Nanobody edits against yeast cytoplasmic dynein heavy chain

The site on this fragment of the Saccharomyces cerevisiae cytoplasmic dynein heavy chain posed a mixed chemical problem. Helices and loops set hydrophobic side chains beside polar and charged ones, so a binder had to cover greasy surface without leaving polar groups unpaired. All structures and binding outcomes here were in silico predictions, not measurements.

Target: GSHMKSIQDCEPTILEAQRGVKNIKKQQLTEIRSMVNPPSGVKIVMEAVCAILGYQFSNWRDIQQFIRKDDFIHNIVHYDTTLHMKPQIRKYMEEEFLSDPNFTYETINRASKACGPLYQWVNAQINFSKCLENVDPLRQE

Starting nanobody: DVQLVESGGGLVQPGGSLRLSCAASESGFSFLYDAWYRQGPGEQRELVAVIITGGRTDYADSVKGRFTISRDNAKNMVYLLMSNLRPEDTAVYYCNRNPPLPWGQGTQVTVSS

In silico complex, binder last:
């Protein structure tokens, strides 16, 4: 029905973002994991990724420990937006990250090419959540 | 390493109250949010309540004013105080703090006369 088509209209962007994250080179990820003083673009995008995954870290060391886990990429790719990215959490992401002038693809991708796909994934999650809001009343009919 | 264990469910009459608990075994990480979900018979799992850092809360419209989510950071516990329960609140209730984690077994709440 039309509800399935509307959800399907939202899904391609999130699927493309997931593939981008899966394609991050292992060497690039290892490089980020070993940074002592990351560029601000690397730190902010990792803070945003961690926030979507449910973590609010105050320092790079905690972020570094988290992203070094073997399942880091897996957890990003398998994140269920429809279940977990509710409007209140999306609003938090918009207020804390999207309003920051350093939170742009250009800044983040320049800081690390591996972080470009992570930025795209963060934006895809937020946009998918917004897209789903336009569908939710129709899904309940 | 992280395990979230739901408890406190049971059989209660309409208008009654229950307090659900969610115990976590992990430490050392700062969590942005904690949430309660529920899944009724033949239904999709739905968000019931969320609490975000700073104590800000939000609720599903169907439970607003009747349910209260709270958090005890010292004990690493999350609670859902359910008041004025209705038969439509019957469901398995789940907590989640880290969306990639597998769902637990949940705790059954049954509201029946």
């Amino acid at each position: 029905g039309s509800h399935m088509k509307s959800i399907q209209d939202c899904e391609p962007t999130i699927l493309e973002a997931q593939r981008g994250v899966k394609n991050i080179k292992k060497q690039q990820l290892t490089e980020i994991r070993s940074m002592v003083n990351p560029p601000s673009g690397v730190k902010i995008v990792m803070e945003a990724v961690c926030a979507i995954l449910g973590y609010q870290f105050s320092n790079w060391r905690d972020i570094q420990q988290f992203i070094r886990k073997d399942d880091f990429i897996h957890n990003i790719v398998h994140y269920d937006t429809t279940l977990h990215m509710k409007p209140q959490i999306r609003k938090y992401m918009e207020e804390e990250f999207l309003s920051d002038p350093n939170f742009t693809y250009e800044t983040i991708n320049r800081a690390s090419k591996a972080c470009g796909p992570l930025y795209q994934w963060v934006n895809a999650q937020i946009n998918f959540s917004k897209c789903l809001e336009n569908v939710d009343p129709l899904r309940q009919e | 390493d992280v395990q979230l264990v739901e408890s406190g469910g049971g059989l209660v009459q309409p208008g009654g109250s229950l307090r659900l608990s969610c115990a976590a075994s992990e430490s050392g990480f700062s969590f942005l949010y904690d949430a309660w979900y529920r899944q009724g018979p033949g239904e999709q799992r739905e968000l019931v309540a969320v609490i975000i850092t700073g104590g800000r809360t939000d609720y599903a419209d169907s439970v607003k004013g009747r349910f209260t989510i709270s958090r005890d950071n010292a004990k690493n516990m999350v609670y859902l105080l359910m008041s004025n329960l209705r038969p439509e609140d019957t469901a398995v209730y789940y907590c989640n703090r880290n969306p990639p984690l597998p769902w637990g077994q949940g705790t059954q709440v049954t509201v029946s006369s």

Numbering ran sequentially along each chain, rather than by an antibody scheme. Each candidate was built on and compared with the reference, the best design up to that point.

The first candidate, Y33T, replaced a CDR1 tyrosine that rested on target Ile89. The thing to know about Y33T was that it weakened the predicted interaction. No reliable pose emerged, but threonine may have been too short to cover what the ring had covered.

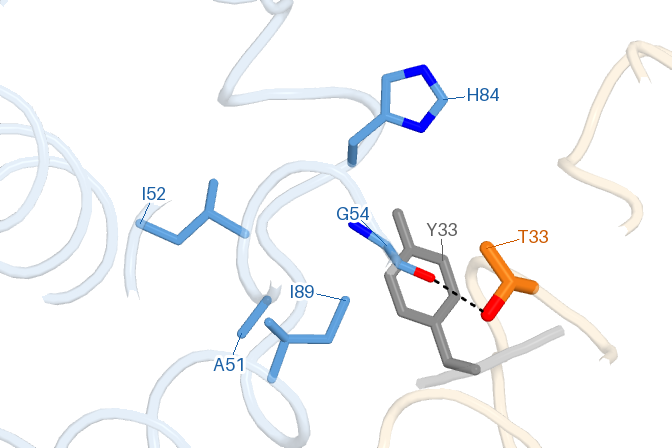
Y33T near target Gly54, His84 and Ile89, with the old side chain gray, the new one orange and target residues blue. Throughout, dashed lines are the polar contacts of just the one model drawn; some don't hold up in repeat predictions, and the text doesn't count them.

I52V and T53I together altered CDR2, where Ile52 lay against target Gln88 and Ile89, and Thr53 against target Gln56. Predicted binding moved downward. The complex was too uncertain to read, and neither the shortened side chain nor the lost hydroxyl could be blamed alone.

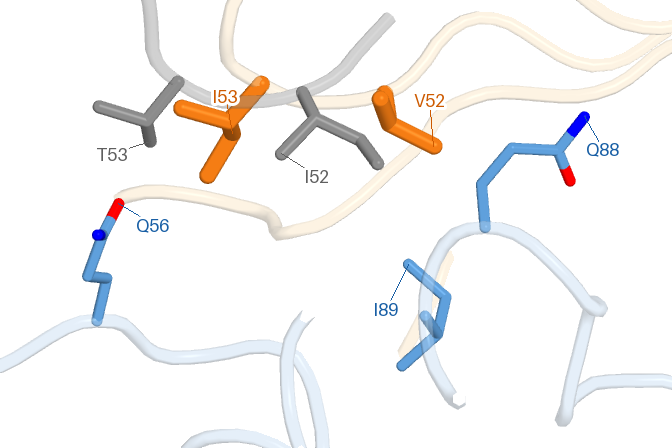
I52V and T53I with target Gln56, Gln88 and Ile89.

S30N changed a CDR1 serine whose backbone hydrogen-bonded to that of target Gln56. Under this edit, the modelled interaction was disfavoured. The binder could not be placed reliably. Asparagine has the same backbone bonding groups, so any cost presumably came through its bulk or its effect on loop shape.

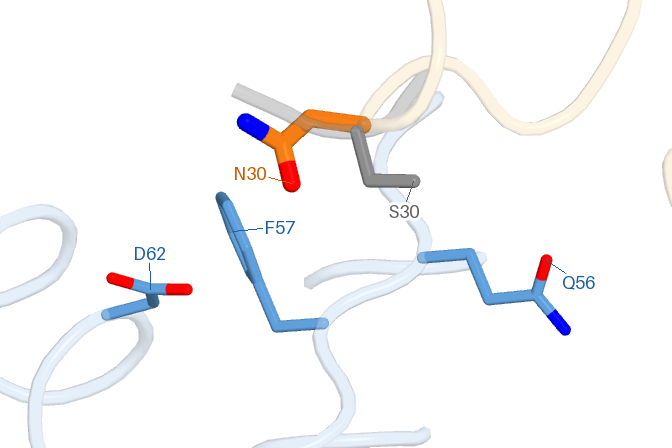
S30N with target Gln56, Phe57 and Asp62.

L32G removed a CDR1 side chain nestled among target Ala51, Gly54, Tyr55, Gln56 and Tyr92; the leucine also made a backbone hydrogen bond with Gly54. The edit made for a worse predicted binder. Its placement was unresolved, but glycine would be expected to leave that space empty and loosen the loop.

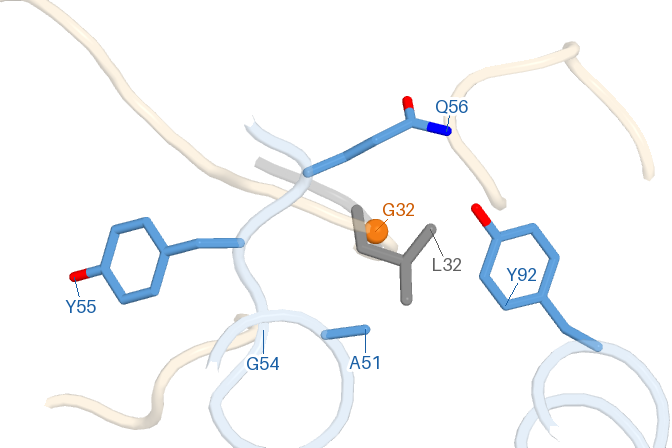
L32G laid onto the earlier pose, with target Ala51, Gly54, Tyr55 and Tyr92.

L32H put an imidazole in place of the same well-packed leucine. This variant was a poorer binder than the reference in the model. No dependable pose resulted; a flat, polar ring probably suited the space less well than a branched hydrocarbon.

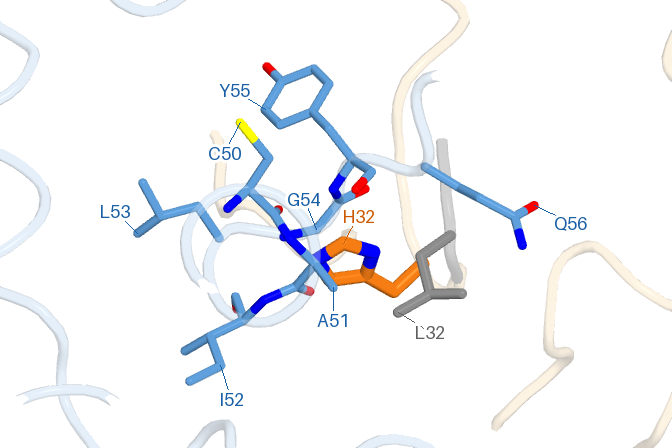
L32H laid onto the earlier pose, with target Ala51, Gly54 and Tyr55.

I52A and P100A trimmed the CDR2 isoleucine on target Gln88 and Ile89, along with a CDR3 proline that grazed target Leu53. With both, the binder was expected to bind less avidly, and its position was uncertain. Both candidates that shortened binder Ile52 had now lost ground, though each carried a second edit.

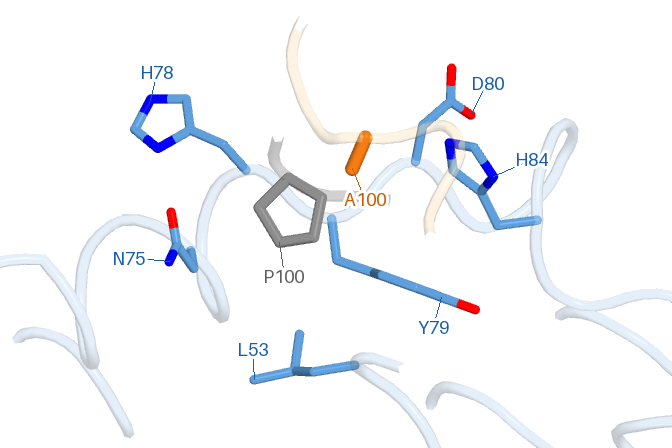
P100A laid onto the earlier pose, with target Leu53, Asn75 and Tyr79.

L32E introduced a carboxylate where the leucine met target Ala51, Tyr92 and the Gly54 loop. It weakened the predicted interaction and gave no trustworthy pose. Taken with glycine and histidine, this suggested a need for nonpolar bulk, since burying an unpaired charge is costly.

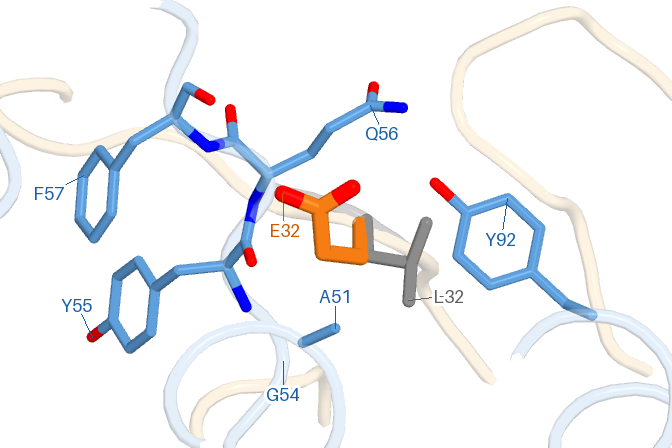
L32E laid onto the earlier pose, with target Ala51, Gly54, Gln56 and Tyr92.

N98F exchanged a CDR3 asparagine lying against target Tyr55 for an aromatic residue. The direction of computed binding was downward. No clear arrangement was found, but phenylalanine may have been too large, and its side chain could not hydrogen-bond.

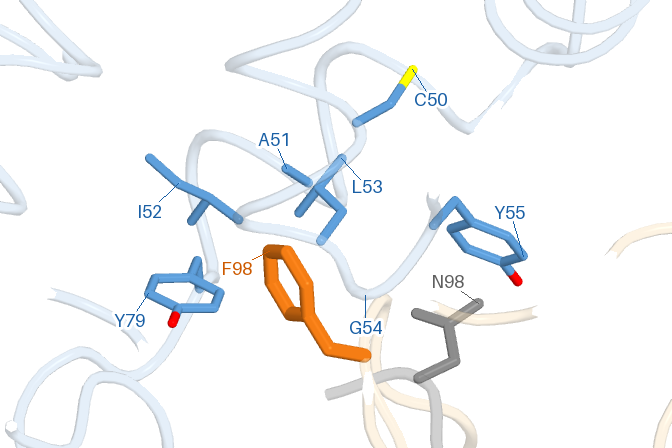
N98F laid onto the earlier pose, with target Leu53, Gly54 and Tyr55.

F31Y added a hydroxyl to a CDR1 ring that leaned on target Tyr55. Under this edit, the predicted interaction was strongly favoured, and the candidate became the reference. Tyr31 kept the ring contact, while binder Pro99 gained one with target Leu53. The hydroxyl had no identified target partner, so the contacts did not explain the size of the gain.

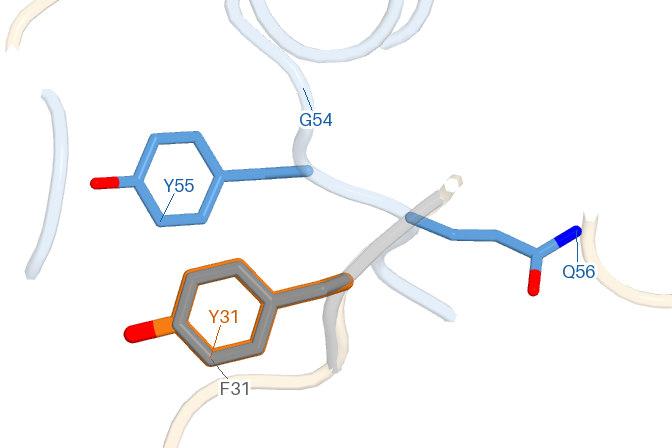
F31Y with target Gly54, Tyr55 and Gln56.

N98D charged the asparagine, which in this reference touched target Gly54 and Tyr55 and hydrogen-bonded to the latter. It made for a far worse predicted binder. Asp98 instead met target His84 and formed a salt bridge with Lys86, while binder Tyr37, Leu47 and Ile52 lost their packing on target Leu83, Lys86 and Ile89, respectively. The new ion pair apparently came at the price of a less well-seated interface.

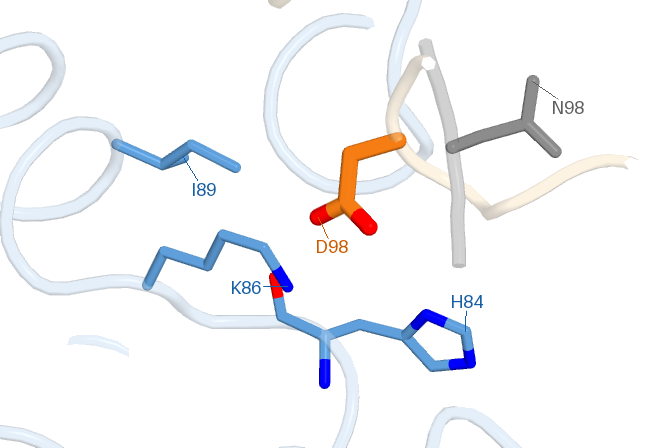
N98D with target His84, Lys86 and Ile89, the old binder laid onto the new pose.

R56A and N98T removed a CDR2 arginine paired with target Glu95 and replaced the asparagine bonded to target Tyr55. This variant was a better predicted binder than the reference, and both edits were carried forward. Ala56 only brushed target Gln88. Thr98 hydrogen-bonded to Tyr55 and to the backbone of target Leu53, and binder Trp103 gained contact with target His84. The salt bridge seemed dispensable, though this pairing could not apportion credit.

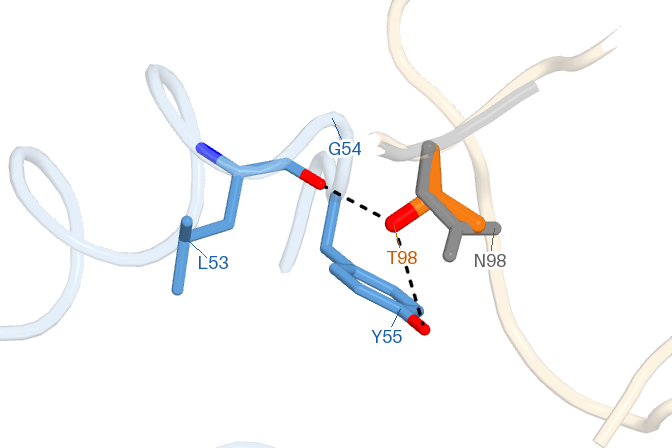
N98T with target Leu53, Gly54 and Tyr55.

Y31F took the hydroxyl back off the ring resting on target Tyr55. With it gone, the binder was expected to bind less avidly. Phe31 still touched Tyr55, but binder Asp1 lost its hydrogen bond to that residue, and Thr98 lost its bonds to Tyr55 and Leu53. The hydroxyl may have helped indirectly by positioning its neighbours.

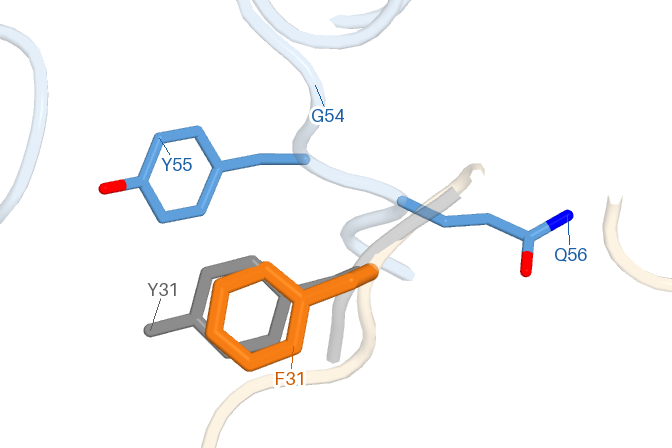
Y31F with target Gly54, Tyr55 and Gln56.

P99A opened the CDR3 proline ring that sat on target Leu53, Tyr79 and His84. It left the predicted interaction about the same and was not adopted. Ala99 kept the Tyr79 and His84 contacts and, having the amide hydrogen that proline lacks, bonded to the Leu53 backbone. That perhaps offset losses that included Thr98's bond to the same backbone.

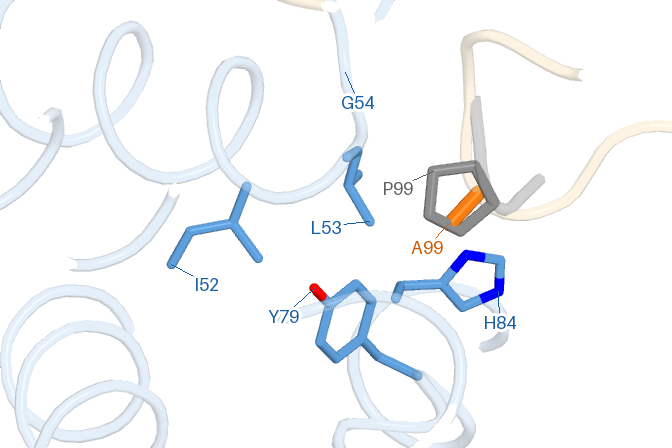
P99A with target Leu53, Tyr79 and His84.

S30R and Y31F changed adjacent CDR1 residues, the serine bonded to and lying against target Gln56 and the tyrosine on target Tyr55. Predicted binding went down. Arg30 retained the backbone bond but not the packing, and the Asp1–Tyr55 and Thr98–Leu53 bonds between binder and target disappeared again. Y31F alone had already been unfavourable, so arginine's own effect remained unclear.

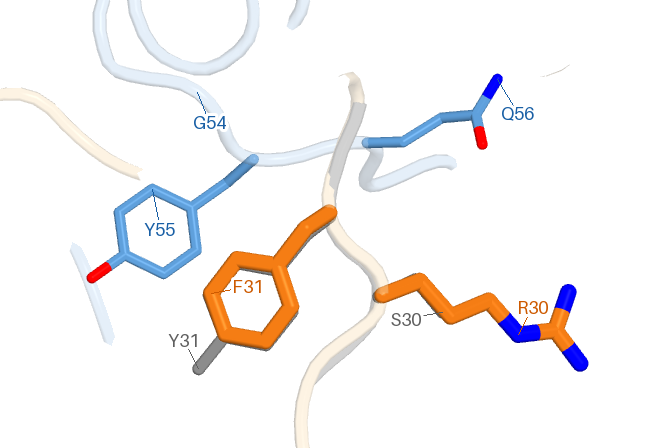
S30R and Y31F with target Gly54, Tyr55 and Gln56.

T57I made a CDR2 residue at the fringe of target Gln88 larger and nonpolar. Under this edit, the modelled interaction was favoured, giving a new reference. Ile57 itself still scarcely reached Gln88, but neighbouring Asp58 gained contact with target Pro87. The benefit was probably indirect, perhaps through the local backbone shape.

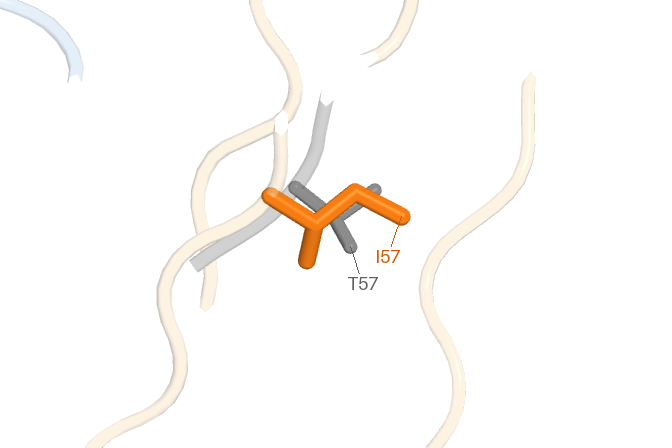
T57I, with no target residue close enough to be drawn.

P99V placed a branched side chain where the proline met target Leu53, Tyr79 and His84. It made for an essentially unchanged binder in the prediction, and proline stayed. Val99 kept those contacts and added a backbone bond to Leu53, while contacts shifted around binder Phe29 and Thr53. As with alanine, a compact nonpolar residue seemed sufficient.

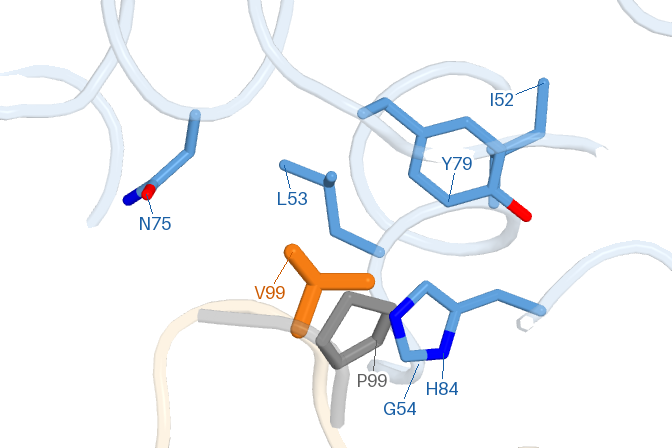
P99V with target Leu53, Tyr79 and His84.

Y33R substituted a flexible cation for the ring lying on target Gly54 and Ile89. This variant was a far worse predicted binder than the reference. Arg33 found no stable partner, and binder Asp1 and Ala56 came away from target Tyr55 and Gln88. Like threonine, arginine probably could not replace the broad aromatic face.

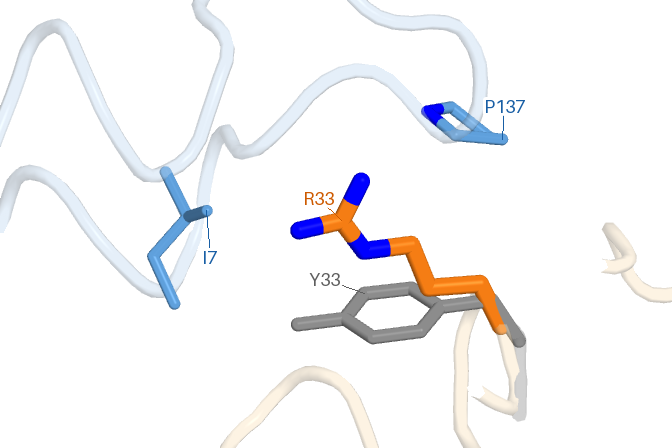
Y33R with target Ile7 and Pro137, the old binder laid onto the new pose.

T98N restored asparagine where threonine touched target Tyr55 and bonded to the Leu53 backbone. With this edit, the binder was expected to bind less avidly. Asn98 touched Gly54 and bonded to Tyr55, but lacked the Leu53 bond. This isolated an advantage for threonine, plausibly because its short, neutral side chain placed a hydroxyl where asparagine, aspartate and phenylalanine could not.

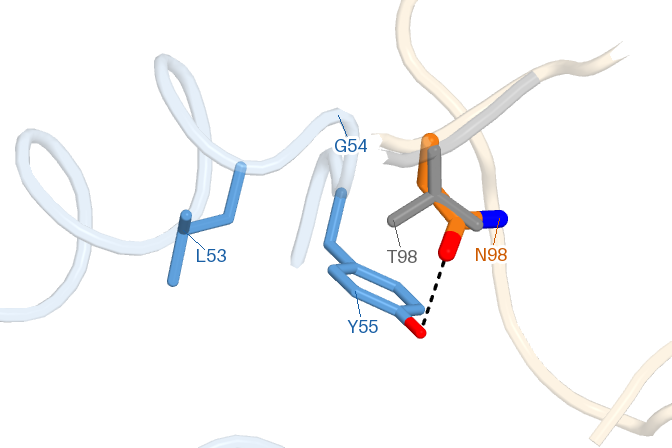
T98N with target Leu53, Gly54 and Tyr55.

The best design overall carried F31Y, R56A, T57I and N98T. Its predicted binding was far better than that of the starting nanobody, and its interface was modelled with confidence.

Final nanobody: DVQLVESGGGLVQPGGSLRLSCAASESGFSYLYDAWYRQGPGEQRELVAVIITGGAIDYADSVKGRFTISRDNAKNMVYLLMSNLRPEDTAVYYCNRTPPLPWGQGTQVTVSS

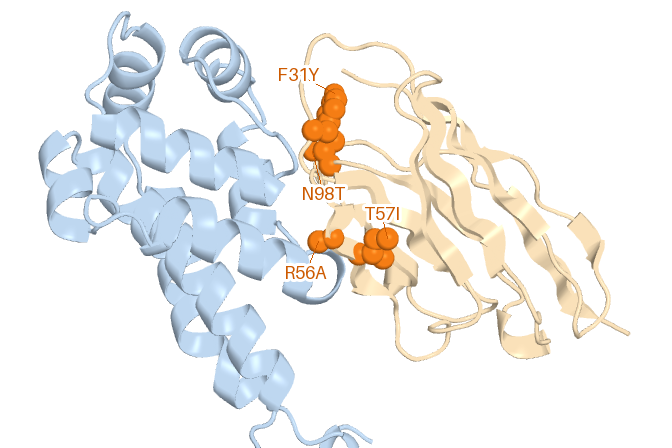
The final complex, with the target pale blue, the binder pale orange and side chains differing from the start as orange spheres.

The predictions favoured a binder that fitted closely around the target's Leu53–Gln56 stretch. That meant serine at binder position 30 for the backbone pairing with Gln56, tyrosine at 31 against Tyr55, leucine at 32 between Ala51 and Tyr92, and tyrosine at 33 over Gly54 and Ile89. In CDR3, they favoured threonine at 98, within bonding reach of Leu53 and Tyr55, while position 99 accepted proline, alanine or valine against Tyr79 and His84.

The target's Leu83–Ile89 stretch supplied the other face, met by binder Tyr37, Leu47, Ile52, Asp58 and Trp103. Isoleucine was preferred to threonine at 57 and, less certainly, worth keeping at 52. The predictions argued against emptying position 32 or making it polar, removing the ring at 33 or the hydroxyl at 31, and placing a large ring or negative charge at 98. Close packing and neutral hydrogen bonds appeared to serve this site better than salt bridges to target Lys86 or Glu95.